Tuning a minibinder against dihydrodipicolinate reductase

The starting design was a 78-residue minibinder with no well-defined predicted position on its target, dihydrodipicolinate reductase from Alphaproteobacteria (the sequence used may be a single domain). All structures here were modelled, and every effect on binding was a computed judgment of the interface, never a measurement.

Target sequence: MFLTAIIAAATLQSSGMDALLQYDLHVSAPSAEYTVSFHEDGTYSSDVGIHGTWEVVDGELCTTRSTGEHACEALMDVPAEAGTSWTGTNTAGEEVTFTLVER

Starting binder: MSKFEKFKEMVKEEVEEYKKEHPGEKLLLLYFQFPGGNTVDVFIKNENGKQIFLEVTDKNIDDIDKEKLKEYLKELEQ

The two are predicted to dock like this:
């Protein structure tokens, strides 16, 4: 069936985004804490009011914020399960923890 | 000095006044500004997990004066 092959190919191409479409992304730092939701309709929102649109382009997650800011970052291939966590550093030099949480 | 730099100084001043009125309370202040962007995000968080978020743009920066900031900071008292 042609639809089955197309669906399988689309699933393989979006593996990094699958986690963000199933779980919310909790962002935690000493100075800031908020949760981001990515939606299948190409929008994202947060519990602090940050929102906009997203798109996957050439293996990068690109976001356009409602205020016009645009950025792209490499999609991480993380396990799609609640509690999956990784770290980064914000511009203030603080360690930021990202955690997949149940919706 | 840009409007955003002046605004950041005003926030810092009001946070310091808040700290004087609430001795012993720790406040954490974070500014995030996208390179080349026109938005400054301001997060202010206290020890109890209360948090204020301000999305500051060219459209609203002139509406957030010292009195308005004091109103926002009072939310941390609750």
């Amino acid at each position: 069936m042609f639809l089955t092959a197309i669906i399988a190919a689309a699933t393989l191409q979006s593996s990094g985004m699958d986690a963000l479409l199933q779980y919310d992304l909790h962002v935690s730092a000493p100075s800031a804490e908020y949760t981001v939701s990515f939606h299948e309709d190409g929008t994202y929102s947060s519990d602090v009011g940050i929102h906009g649109t997203w798109e996957v382009v050439d293996g990068e997650l690109c976001t356009t914020r409602s205020t016009g800011e645009h950025a792209c970052e490499a999609l991480m291939d993380v396990p799609a399960e609640a509690g999956t966590s990784w770290t980064g550093t914000n511009t203030a030099g603080e360690e930021v923890t990202f955690t997949l949480v149940e919706r | 000095m840009s409007k955003f730099e002046k605004f950041k100084e005003m926030v810092k001043e009001e946070v310091e006044e808040y700290k004087k009125e609430h001795p012993g309370e720790k406040l954490l202040l974070l500014y995030f500004q996208f390179p080349g962007g026109n938005t400054v995000d301001v997060f202010i968080k206290n020890e109890n997990g209360k948090q204020i978020f301000l999305e500051v743009t060219d459209k609203n920066i002139d509406d957030i004066d010292k009195e308005k900031l004091k109103e926002y900071l009072k939310e941390l008292e609750q």

Each round mutated the current lead and was compared with it. Residues belong to the binder unless marked as the target's.

Round 1 combined F34Q, in a loop, with E55R, in the third strand, and was computed to be unfavorable. One mutation removed an aromatic ring and the other reversed a charge. Neither this variant nor its parent docked convincingly, so contacts could not explain the difference. The starting design remained the lead.

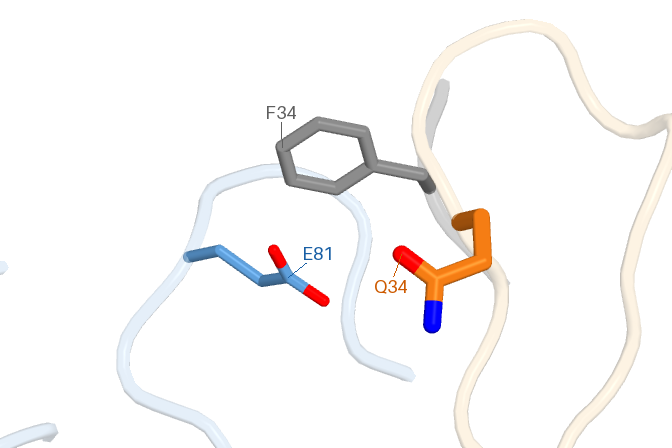
F34Q near target E81, with the old binder laid onto the new pose, the old side chain gray, the new one orange and target residues blue. Only one of the repeated predictions is pictured each time, with dashes for its possible hydrogen bonds; a bond that most other predictions lack is treated as absent in the text.

Round 2 paired L30E, in the first strand, with F34Y, and was expected to help. A defined pose emerged, with E30 resting against target S31. Y34 lay against target E69 and A71 and hydrogen-bonded to the backbone of target H70. Both mutations added polar groups while keeping some carbon surface for packing, which may have suited this partly polar site, though their contributions could not be separated. This became the current lead.

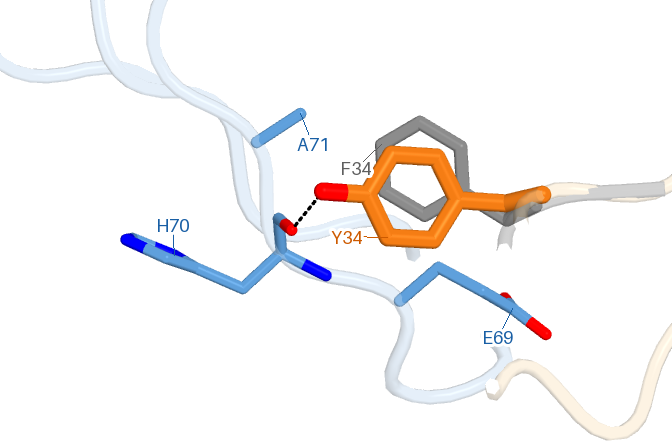
F34Y with target E69, H70 and A71.

In round 3, the loop mutation Q33N and the third-strand mutation F53I were computed to be strongly unfavorable. Q33 had only grazed target T91, whereas F53 had packed against target V48 and I50. The variant had no reliable pose and was dropped. Losing a broad ring over a hydrophobic patch was a plausible cause, but the shorter side chain at 33 could also have mattered.

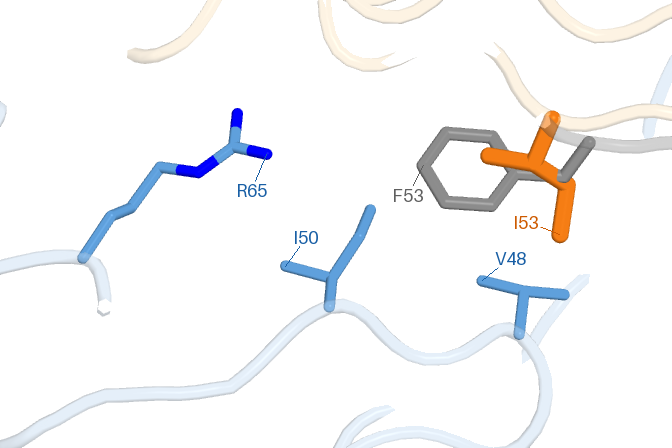
F53I with target V48, I50 and R65.

Round 4 changed adjacent loop residues with N38D and T39L, and was computed to be about neutral. N38 had made a backbone hydrogen bond to target E69, while D38 made no lasting contact. T39 had hydrogen-bonded to target T67 and E69, and L39 instead packed against both and against target R65. Y34 also lost its hold on target H70 and A71. New packing may have offset the lost interactions, and the lead stayed unchanged.

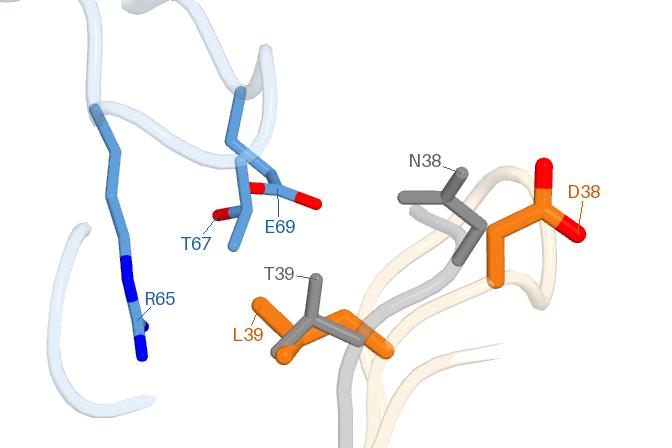
T39L and N38D with target R65, T67 and E69.

N38S, tried alone in round 5, was expected to hurt. The backbone hydrogen bond to target E69 gave way to a glancing contact, and Y34 switched its hydrogen bond from the backbone of target H70 to that of target M1. The loop apparently shifted, but round 4 had lost the same bonds without a net penalty, so their loss was an incomplete explanation. N38 was retained.

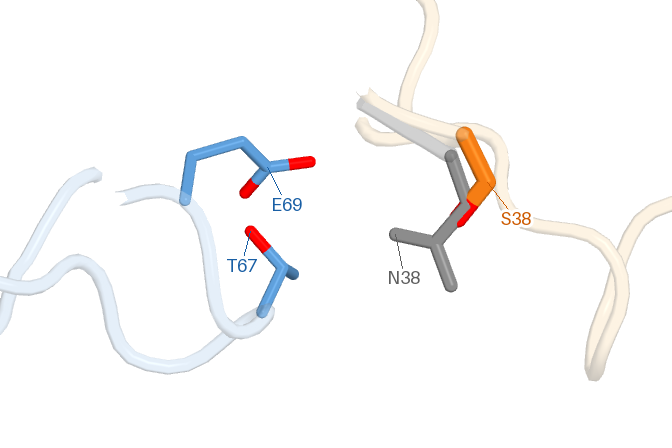
N38S with target T67 and E69.

Round 6 introduced P35Y in the same loop, and the result was computed to be favorable. Neither the proline nor the tyrosine touched the target consistently, so direct contacts did not account for the gain. Proline restricts the backbone, and replacing it may have let the loop settle differently. Y35 joined the current lead.

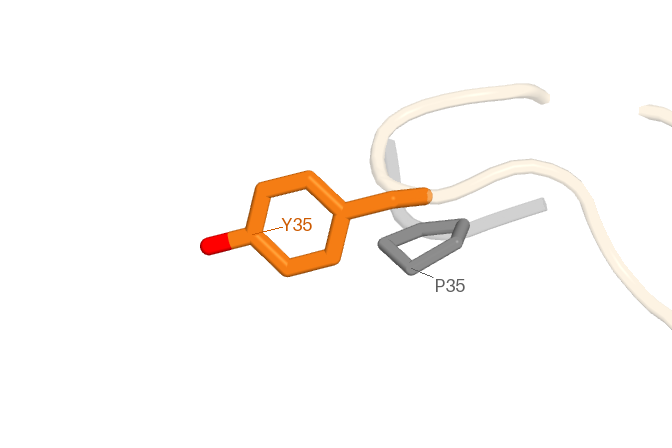
P35Y, with no target residue close enough to be drawn.

For round 7, F32E in the first strand was combined with E55R, and the pair was expected to hurt badly. F32 had packed against target F2, N90 and A92. E55 had formed a salt bridge with target R65 and leaned on target T67. The variant lost its defined pose and was discarded. Either a charge in place of the packing ring or an arginine facing another arginine could have been responsible.

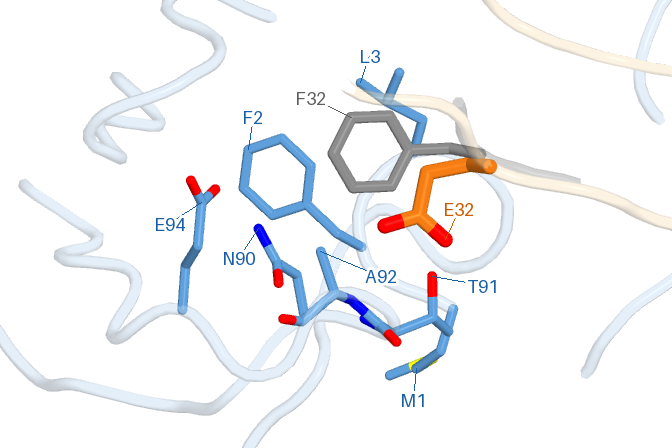
F32E with target M1, F2, L3, N90, T91, A92 and E94, the variant laid onto the earlier design's pose.

Round 8 returned to the loop with Y34P, which was expected to help. Y34 had lain against target E69 and A71. P34 kept the contact with target E69 and added target M1, while neighboring Y35 took over the packing on target A71. Position 34 therefore did not need a ring as large as tyrosine's, and proline may have shaped the loop so that Y35 could reach the surface. This variant became the current lead.

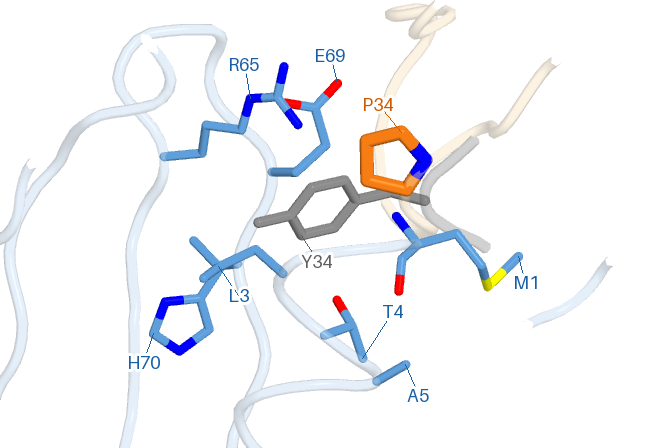
Y34P with target M1, L3, T4, A5, R65, E69 and H70.

In round 9, E30V was computed to be highly unfavorable. Glutamate had touched target S31 and A92, but valine reached only target S31. Farther away, Y35 came off target A71 and T39 stopped packing on target T67. A short, branched side chain seemed unable to span this part of the site, although the lost charge might also have contributed. The lead kept E30.

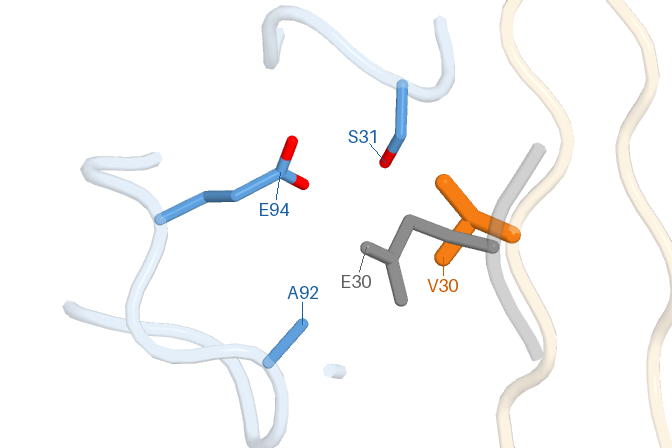
E30V with target S31, A92 and E94.

E55L, the mutation of round 10, was expected to hurt considerably. Leucine preserved the packing on target T67 but could not form the salt bridge to target R65. Packing also disappeared between E30 and target A92, P34 and target E69, and T39 and target T67. Because this mutation came alone, it gave good grounds to infer that the charge pair helped seat the whole binder. E55 stayed.

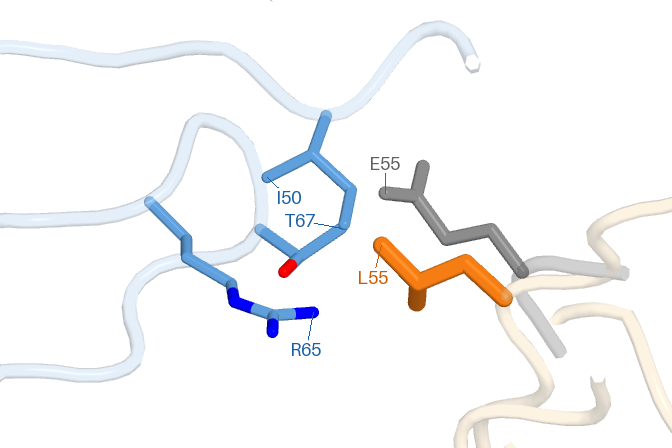
E55L with target I50, R65 and T67.

Round 11 placed Q33R and G36Y in the loop, a combination computed to be very unfavorable. Q33 had brushed target M1, and R33 merely brushed target T91. G36 had made no stable contact, and Y36 scarcely reached target E69 and H70. Meanwhile, Y35 lost target A71 and T39 lost its packing on target T67. The added bulk, or the loss of glycine's flexibility, may have distorted the loop. Neither mutation was kept.

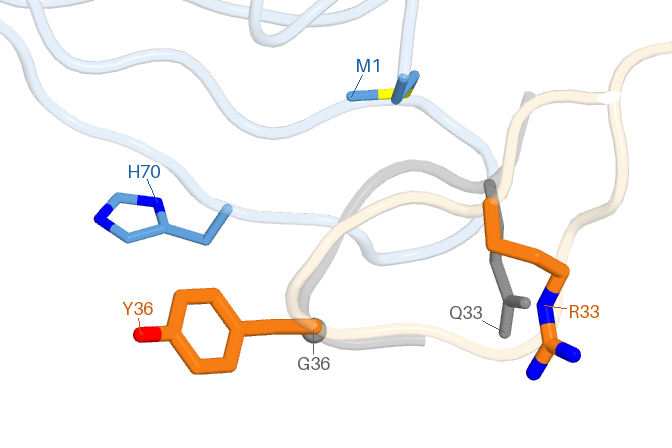
Q33R and G36Y with target M1 and H70.

Round 12 altered the third strand with Q51I and E55Q, and was expected to hurt severely. Q51 had packed on target E33 and hydrogen-bonded to its backbone, a bond that an isoleucine side chain cannot make. Glutamine at 55 kept glutamate's shape without the charge that paired with target R65. No dependable pose remained, and the lead was unchanged. The result agreed with round 10, though either mutation could have contributed.

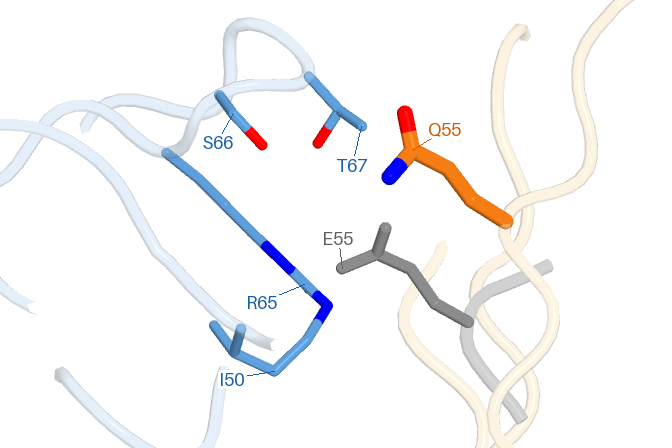
E55Q with target I50, R65, S66 and T67.

In round 13, N38R together with the second-strand mutation F43M was computed to be sharply unfavorable. N38 by then only skimmed target E69, but F43 packed against target F2, A32 and Y34. The variant could not be placed with confidence and was set aside. Flexible methionine may have been a poor substitute for a flat ring among aromatic neighbors, although the long, charged arginine was an unresolved factor.

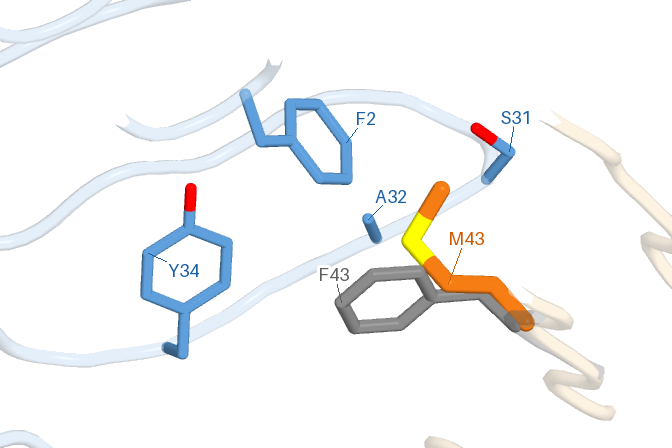
F43M with target F2, S31, A32 and Y34, the variant laid onto the earlier design's pose.

Round 14 tried E30Q with F43Y, and these were expected to hurt greatly. In the lead, E30 touched target S31 and A92, and F43 sat against target F2, A32 and Y34. Removing a charge and adding a hydroxyl left no settled pose, even though both side chains stayed similar in shape. One or both positions seemed sensitive to fine chemistry, and the lead was retained.

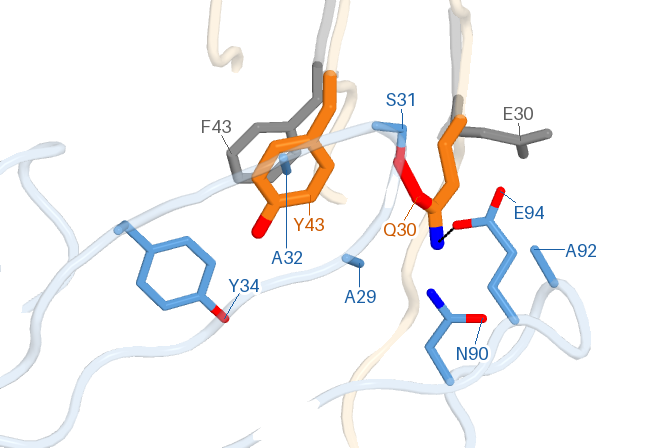
E30Q and F43Y with target A29, S31, A32, Y34, N90, A92 and E94.

Round 15 combined L28F, in the first strand, with F53N, and was computed to be strongly unfavorable. F28 packed on target P30 and S31 just as leucine had, while N53 kept target V48 but lost target I50. E30 traded its packing on target S31 for hydrogen bonds to target S31 and T91 and contact with target N90, and F32 came away from target N90 and A92. As in round 3, a smaller residue at 53 may have left the hydrophobic patch poorly covered, but the ring at 28 could also have shifted the strand. The variant was not adopted.

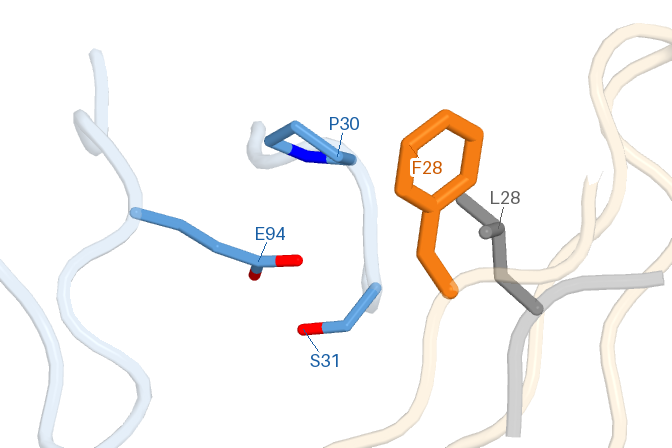
L28F with target P30, S31 and E94.

Round 16 brought back T39L, now with F53Y, and was expected to help. L39 gave up threonine's hydrogen bonds to target T67 and E69 and packed on target R65 and E69. Y53 still covered target V48 and I50 and added a hydrogen bond to target R65. P34 left target E69, but Q33 gained a backbone hydrogen bond to target T91, and Y35 hydrogen-bonded to target T63 and packed on target R65. Closer enclosure of that arginine may explain the gain, though neither mutation was tested alone. Both entered the current lead.

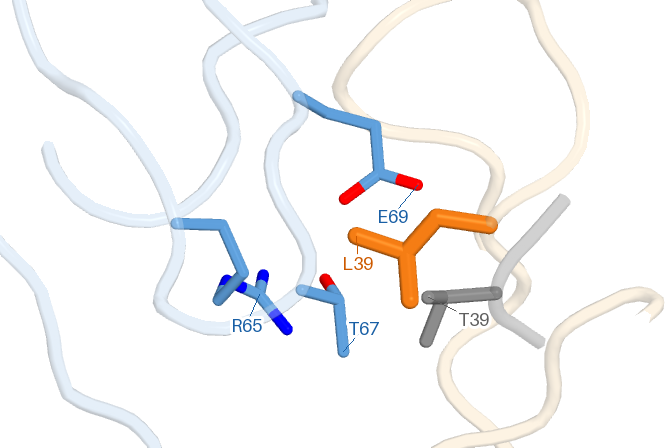
T39L with target R65, T67 and E69.

That design was the best overall. It differed from the start by L30E, F34P, P35Y, T39L and F53Y, had a confidently modelled interface, and was computed to be far more favorable.

Final binder: MSKFEKFKEMVKEEVEEYKKEHPGEKLLLEYFQPYGGNLVDVFIKNENGKQIYLEVTDKNIDDIDKEKLKEYLKELEQ

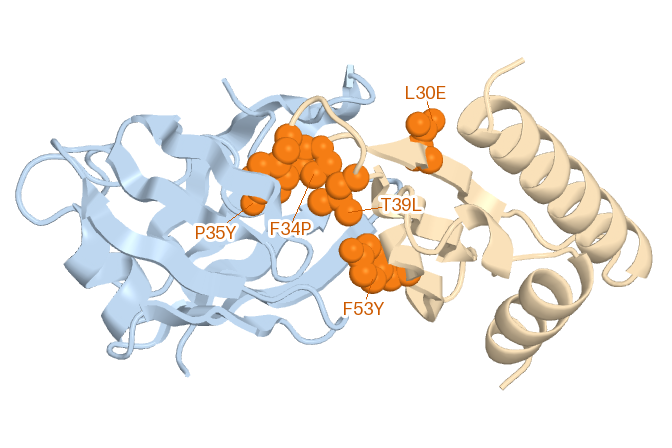
The whole final complex, with the target pale blue, the binder pale orange and side chains that differ from the start as orange spheres.

The predictions favored a binder that surrounded target R65, with acids at 41 and 55 forming salt bridges, Y53 offering a hydrogen bond, and Y35 and L39 packing alongside. They also favored aromatic rings at 32 against target N90 and A92, at 43 against target A32 and Y34, and at 53 over target V48 and I50. Glutamate suited position 30, between target S31 and A92, and proline followed by tyrosine suited the loop at 34 and 35. L28 packed on target P30 and S31, while K45 paired with target E33 and Q51 bonded to its backbone, although these were never varied alone.

The clearest things to avoid were replacing the acid at 55 with a hydrophobic residue and shortening 30 to valine, with a smaller predicted penalty for serine at 38. Paired mutations also argued, less directly, against removing the rings at 32, 43 and 53 or adding bulk at 33 and 36.